User: How does this starting nanobody sit on its target, an archaeal C_GCAxxG_C_C family protein?

Target: MQGAREDRVKAVKDRATALLAETENCAYSPFVALAEALGLDVGRDGLNAAIGFAGGLSGMGELCGALSAAIAATSAYLSRRSSGSGKFLERHMNVHMATQEVYRRFVAEFGSPYCRVLNPKLDLVSEQQRRKCTHIVRKAVEIALNVIDEAEGRGSA

Nanobody: QVQLQESGGGLVQAGGSLRLSCAASGRSISTYTLGWYRQAPGKERELVATIFRRGGALYADSVRGRFTIARDNAKNTVYLQMNSLNPEDTAVYYCNALRKVGSGDPYEDYWGQGTQVTVSS

Reply: Every structure and binding effect here is computed, not measured. Numbering runs sequentially along each chain rather than following an antibody scheme.

The nanobody lies against a largely helical surface. Its T33, Y37, L47, T50, F52 and N96 surround the target's R8. CDR2 reaches the target's A37, Y77 and E152, while CDR3 meets A4, R5 and D149.

User: What does L to F at position 58 do?

Reply: The model finds it far less likely to bind. In CDR2, L58 rests on the target's A11, V12 and A37, whereas the variant has no reliable pose. A rigid ring may fit this patch poorly.

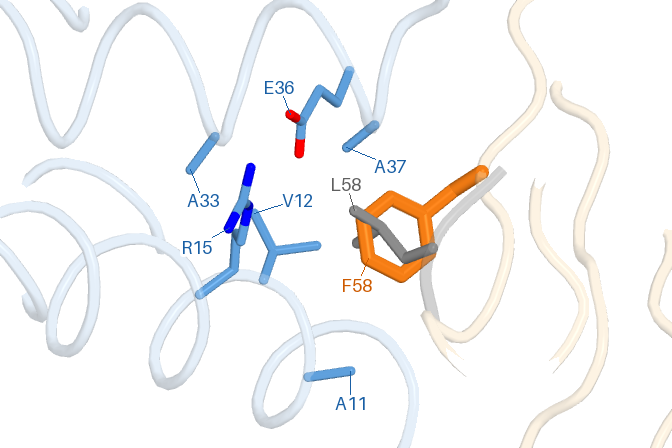
L to F at position 58 near the target's A11, V12 and A37, with the old side chain gray, the new orange and target residues blue. These views use one predicted model apiece and draw its polar contacts as dashes; the text goes by what most predictions agree on, which may be fewer bonds.

User: And F to L at position 52?

Reply: Binding is far less likely, by the model. This CDR2 ring lies against the target's R8 and A37, and with leucine no convincing complex forms. A flat aromatic face probably suits the arginine better.

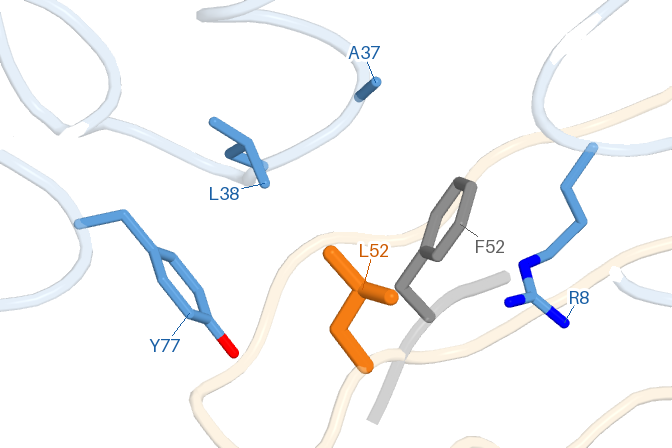
F to L at position 52, with the target's R8 and A37.

User: What about R to H at position 54 together with K to M at position 100?

Reply: The pair is predicted to be far less likely to bind. The binder's R54 touches the target's Y77 and R80, despite sharing R80's charge, and K100 in CDR3 grazes D149. The variant's placement is uncertain, and neither swap can be blamed alone.

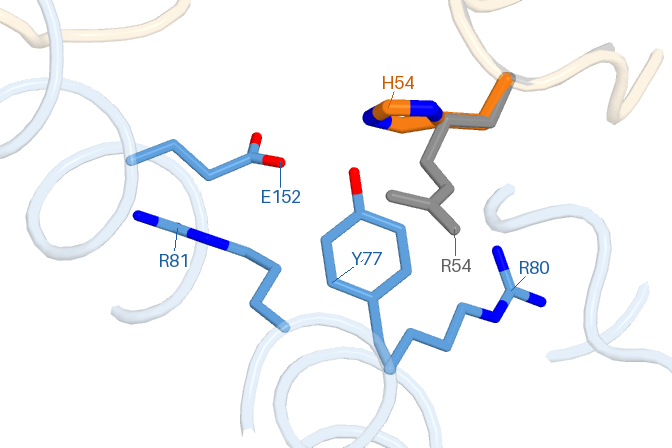
R to H at position 54, laid onto the earlier pose, near the target's Y77, R80 and E152.

User: How does G to D at position 35 fare?

Reply: It is far less likely to bind, by the model, and has no dependable pose. G35 in CDR1 only brushes the target's R8. Aspartate could complement that charge, but there may be no room for it.

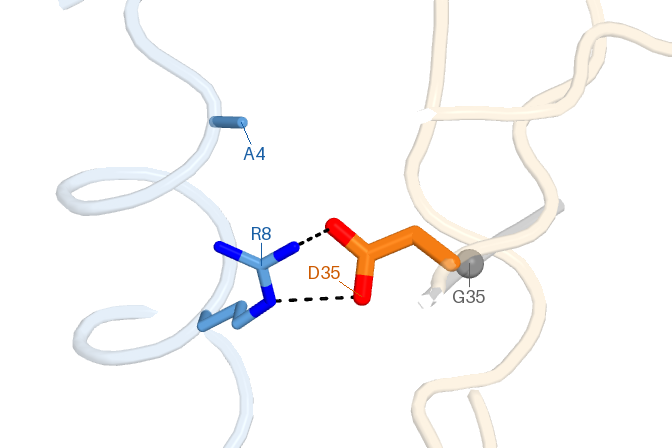
G to D at position 35, with the target's A4 and R8.

User: And T to D at position 33?

Reply: The model rates this far more likely to bind, making it the current lead. Both side chains sit against the target's R8 from CDR1, and the binder's R54 no longer lies close to the target's positive R80. Negative charge beside R8 plausibly helps, though no salt bridge appears there.

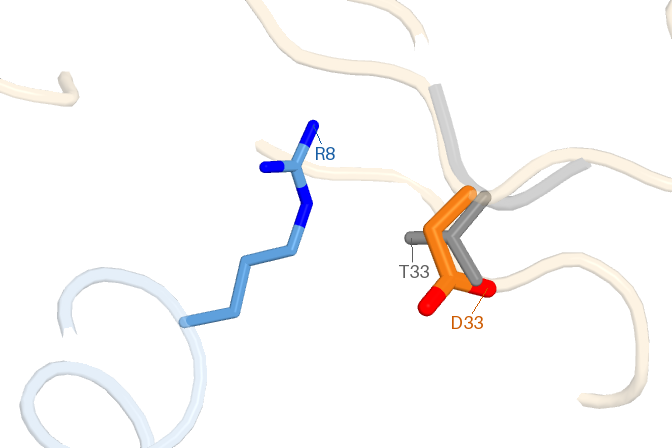
T to D at position 33, beside the target's R8.

User: What happens with D to Y at position 109?

Reply: Predicted binding is less likely than for the current lead. Either CDR3 residue touches the target's A4. The binder's A57 gains a backbone hydrogen bond to the target's E36, and its W111 reaches M1, so the contacts do not explain the decline.

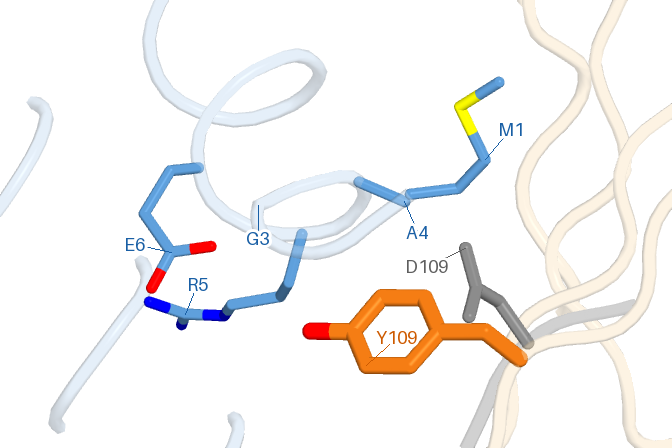
D to Y at position 109, near the target's M1, A4 and R5.

User: What about R to Y at position 54?

Reply: This design is more likely to bind, by the model, and becomes the current lead. The arginine touches the target's Y77 and forms a salt bridge with E152, but sits near the positive R81. Tyrosine nestles among L38, Y77, L145, I148 and D149, hydrogen bonding to D149 and, through a backbone contact, to R80. A neutral ring with a polar tip seems to suit this mostly hydrophobic pocket.

Nearby, the binder's F52 reaches the target's V12, its R53 pairs with D149, and its A57 bonds backbone to backbone with E36.

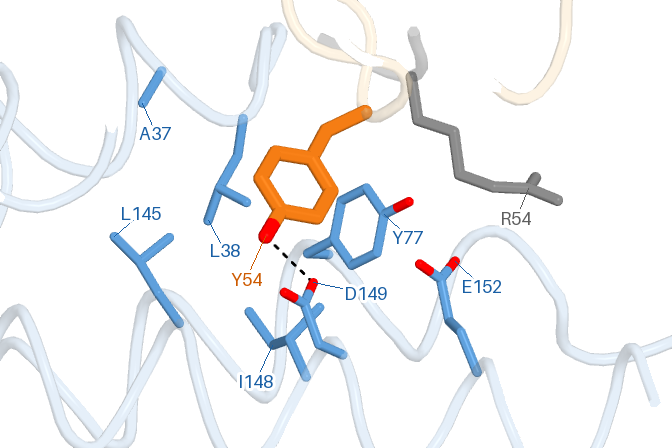
R to Y at position 54, among the target's L38, Y77, L145, I148 and D149.

User: And L to Y at position 58?

Reply: The model judges it less likely to bind. Leucine now touches the target's A11, V12, R15, E36 and A37, while tyrosine keeps only A11. The binder's N96 also loses a backbone hydrogen bond to the target's R8. As with phenylalanine, the ring appears to be the wrong shape.

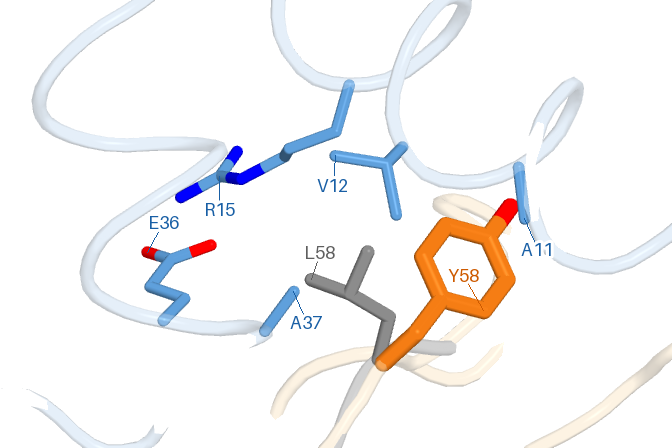
L to Y at position 58, with the target's A11, V12, R15, E36 and A37.

User: How does Y to V at position 54 compare?

Reply: Binding becomes far less likely in the prediction. Valine keeps the target's L38 and Y77 but loses the other pocket contacts and both hydrogen bonds, probably being too short. The binder's F52, R53 and G56 lose contacts too, although its K100 gains a salt bridge with the target's D149.

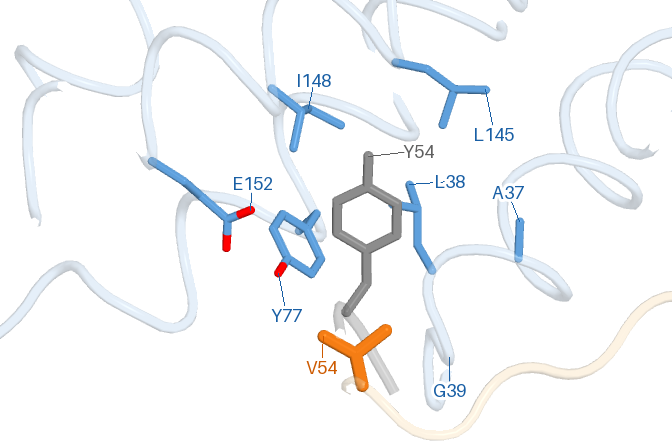
Y to V at position 54, near the target's L38, Y77, L145 and I148.

User: What about R to H at position 53 with K to R at position 100?

Reply: Together they make a design more likely to bind, by the model, and the current lead now carries both. Position 53 trades salt bridges with the target's D149 and E152 for a hydrogen bond to E152. Position 100 extends its contact from D149 to E150 as well, an acidic stretch that may suit arginine. The binder's D33 gains a backbone hydrogen bond to the target's R8. Neither swap can take the credit alone.

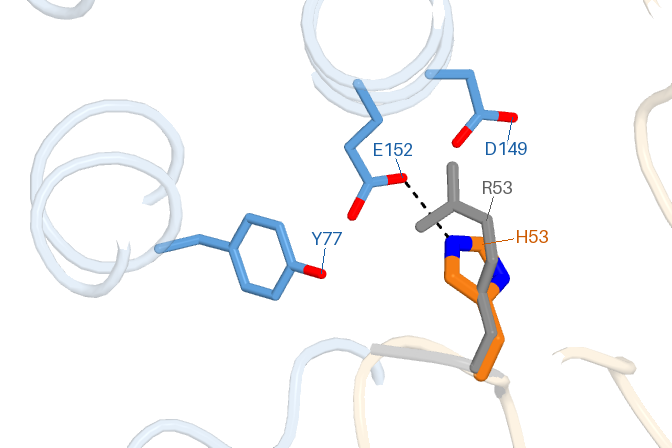
R to H at position 53, with the target's Y77, D149 and E152.

User: And Y to R at position 107?

Reply: By the model, it is less likely to bind. This CDR3 tyrosine leans on the target's R5 and hydrogen bonds to both R5 and D149. Arginine holds no lasting contact, perhaps because R5 repels it.

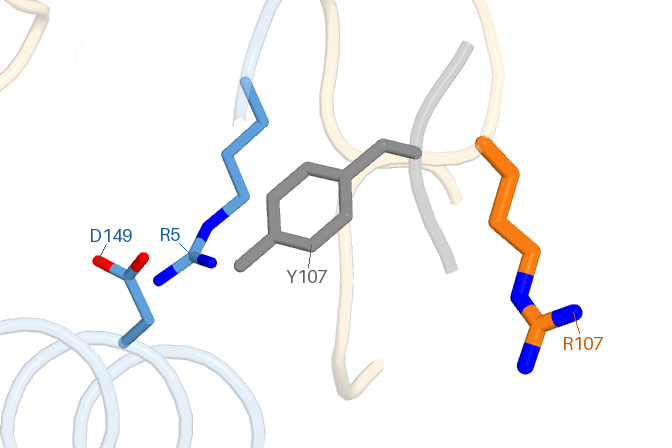
Y to R at position 107, near the target's R5 and D149.

User: What does A to D at position 97 do?

Reply: It leaves the nanobody far less likely to bind, by the model. Neither CDR3 residue steadily touches the target, yet the pose shifts. The binder's D33 loses its hydrogen bond to the target's R8, its L47 leaves D7 and R8, and its R99 approaches the like-charged R154. Alanine may support the loop's shape.

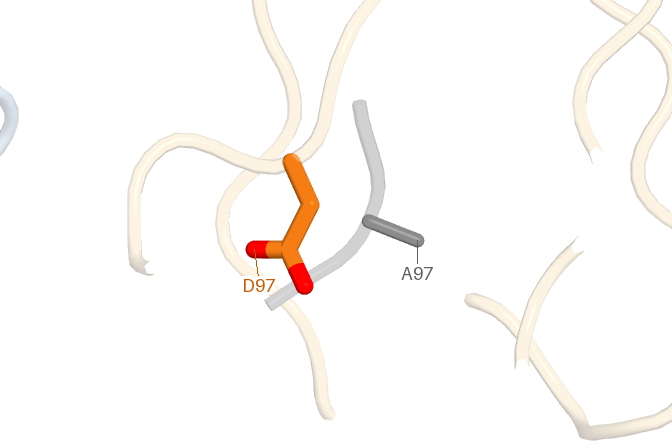
A to D at position 97, with no target residue close enough to draw.

User: And G to Y at position 56?

Reply: The prediction is that binding is far less likely. G56 in CDR2 bonds backbone to backbone with the target's A37, and the variant finds no trustworthy pose. Such a close approach may depend on glycine's small size or flexibility.

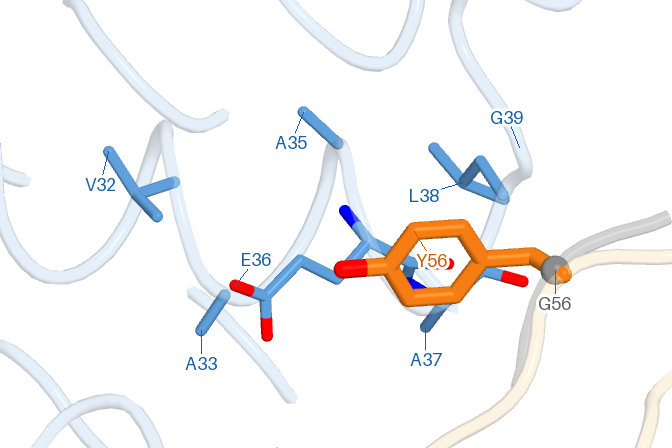
G to Y at position 56, laid onto the earlier pose, near the target's E36, A37 and L38.

User: What about F to V at position 52?

Reply: The model makes this far less likely to bind, with no clear docking position. Phenylalanine spans the target's R8, V12 and A37. Valine, like leucine, presumably cannot replace that broad face.

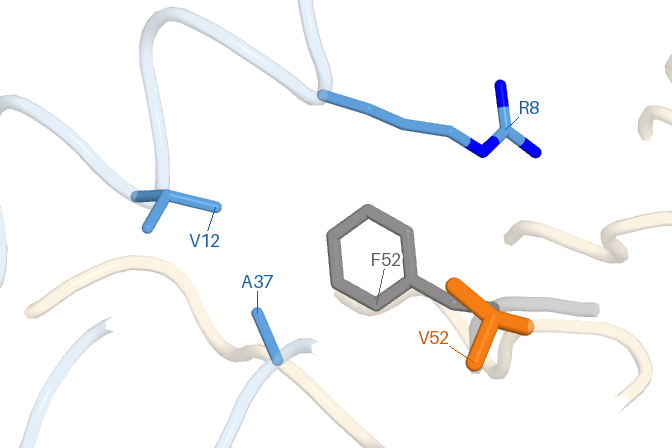
F to V at position 52, with the target's R8, V12 and A37.

User: And A to P at position 97?

Reply: This variant is far less likely to bind, by the model. Proline just skims the target's A4, which alanine does not steadily touch, but the contacts around the target's R8 rearrange. The binder's D33 trades its backbone hydrogen bond for a salt bridge and Y54 gains a hydrogen bond, while L47 loses contact with R8, T50 loses its hydrogen bond, and the positive R99 draws near. Like aspartate, proline probably disturbs the base of CDR3.

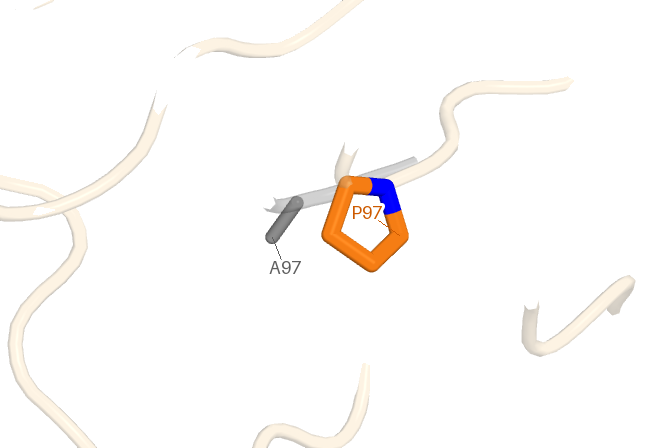
A to P at position 97, with no target residue near enough to show.

User: Which design comes out best overall?

Reply: The current lead, with D33, H53, Y54 and R100. By the model, it is far more likely to bind than the start, and its interface is confidently predicted.

Final nanobody: QVQLQESGGGLVQAGGSLRLSCAASGRSISTYDLGWYRQAPGKERELVATIFHYGGALYADSVRGRFTIARDNAKNTVYLQMNSLNPEDTAVYYCNALRRVGSGDPYEDYWGQGTQVTVSS

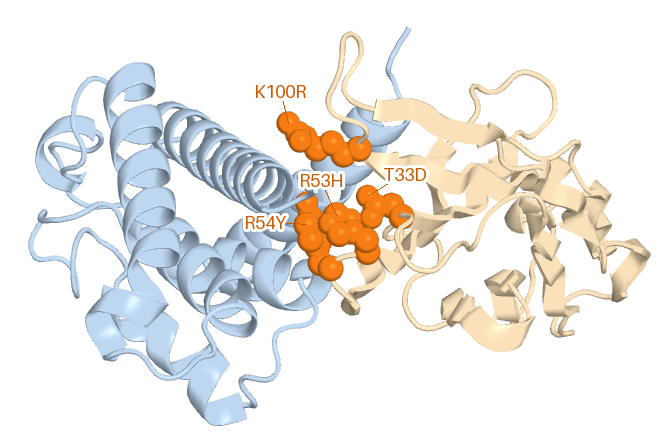
The whole final complex, with the target pale blue, the binder pale orange and side chains that differ from the start as orange spheres.

User: What does this target want from a binder?

Reply: The predictions favor enclosing the target's R8 with an acidic residue at binder position 33, an aromatic ring at 52, and hydrogen bonds from T50 and N96. They favor tyrosine at 54 for the pocket lined by the target's L38, Y77, L145 and I148, leucine at 58 against A11 and V12, and tyrosine at 107 linking R5 and D149. The binder's H53 and R100, favored as a pair, meet the acidic patch of D149, E150 and E152.

They argue against smaller aliphatic side chains at binder positions 52 and 54, rings at 58, arginine at 107 and tyrosine at 109. G35, G56 and A97 are best kept, since the larger replacements tried all make predicted binding far less likely.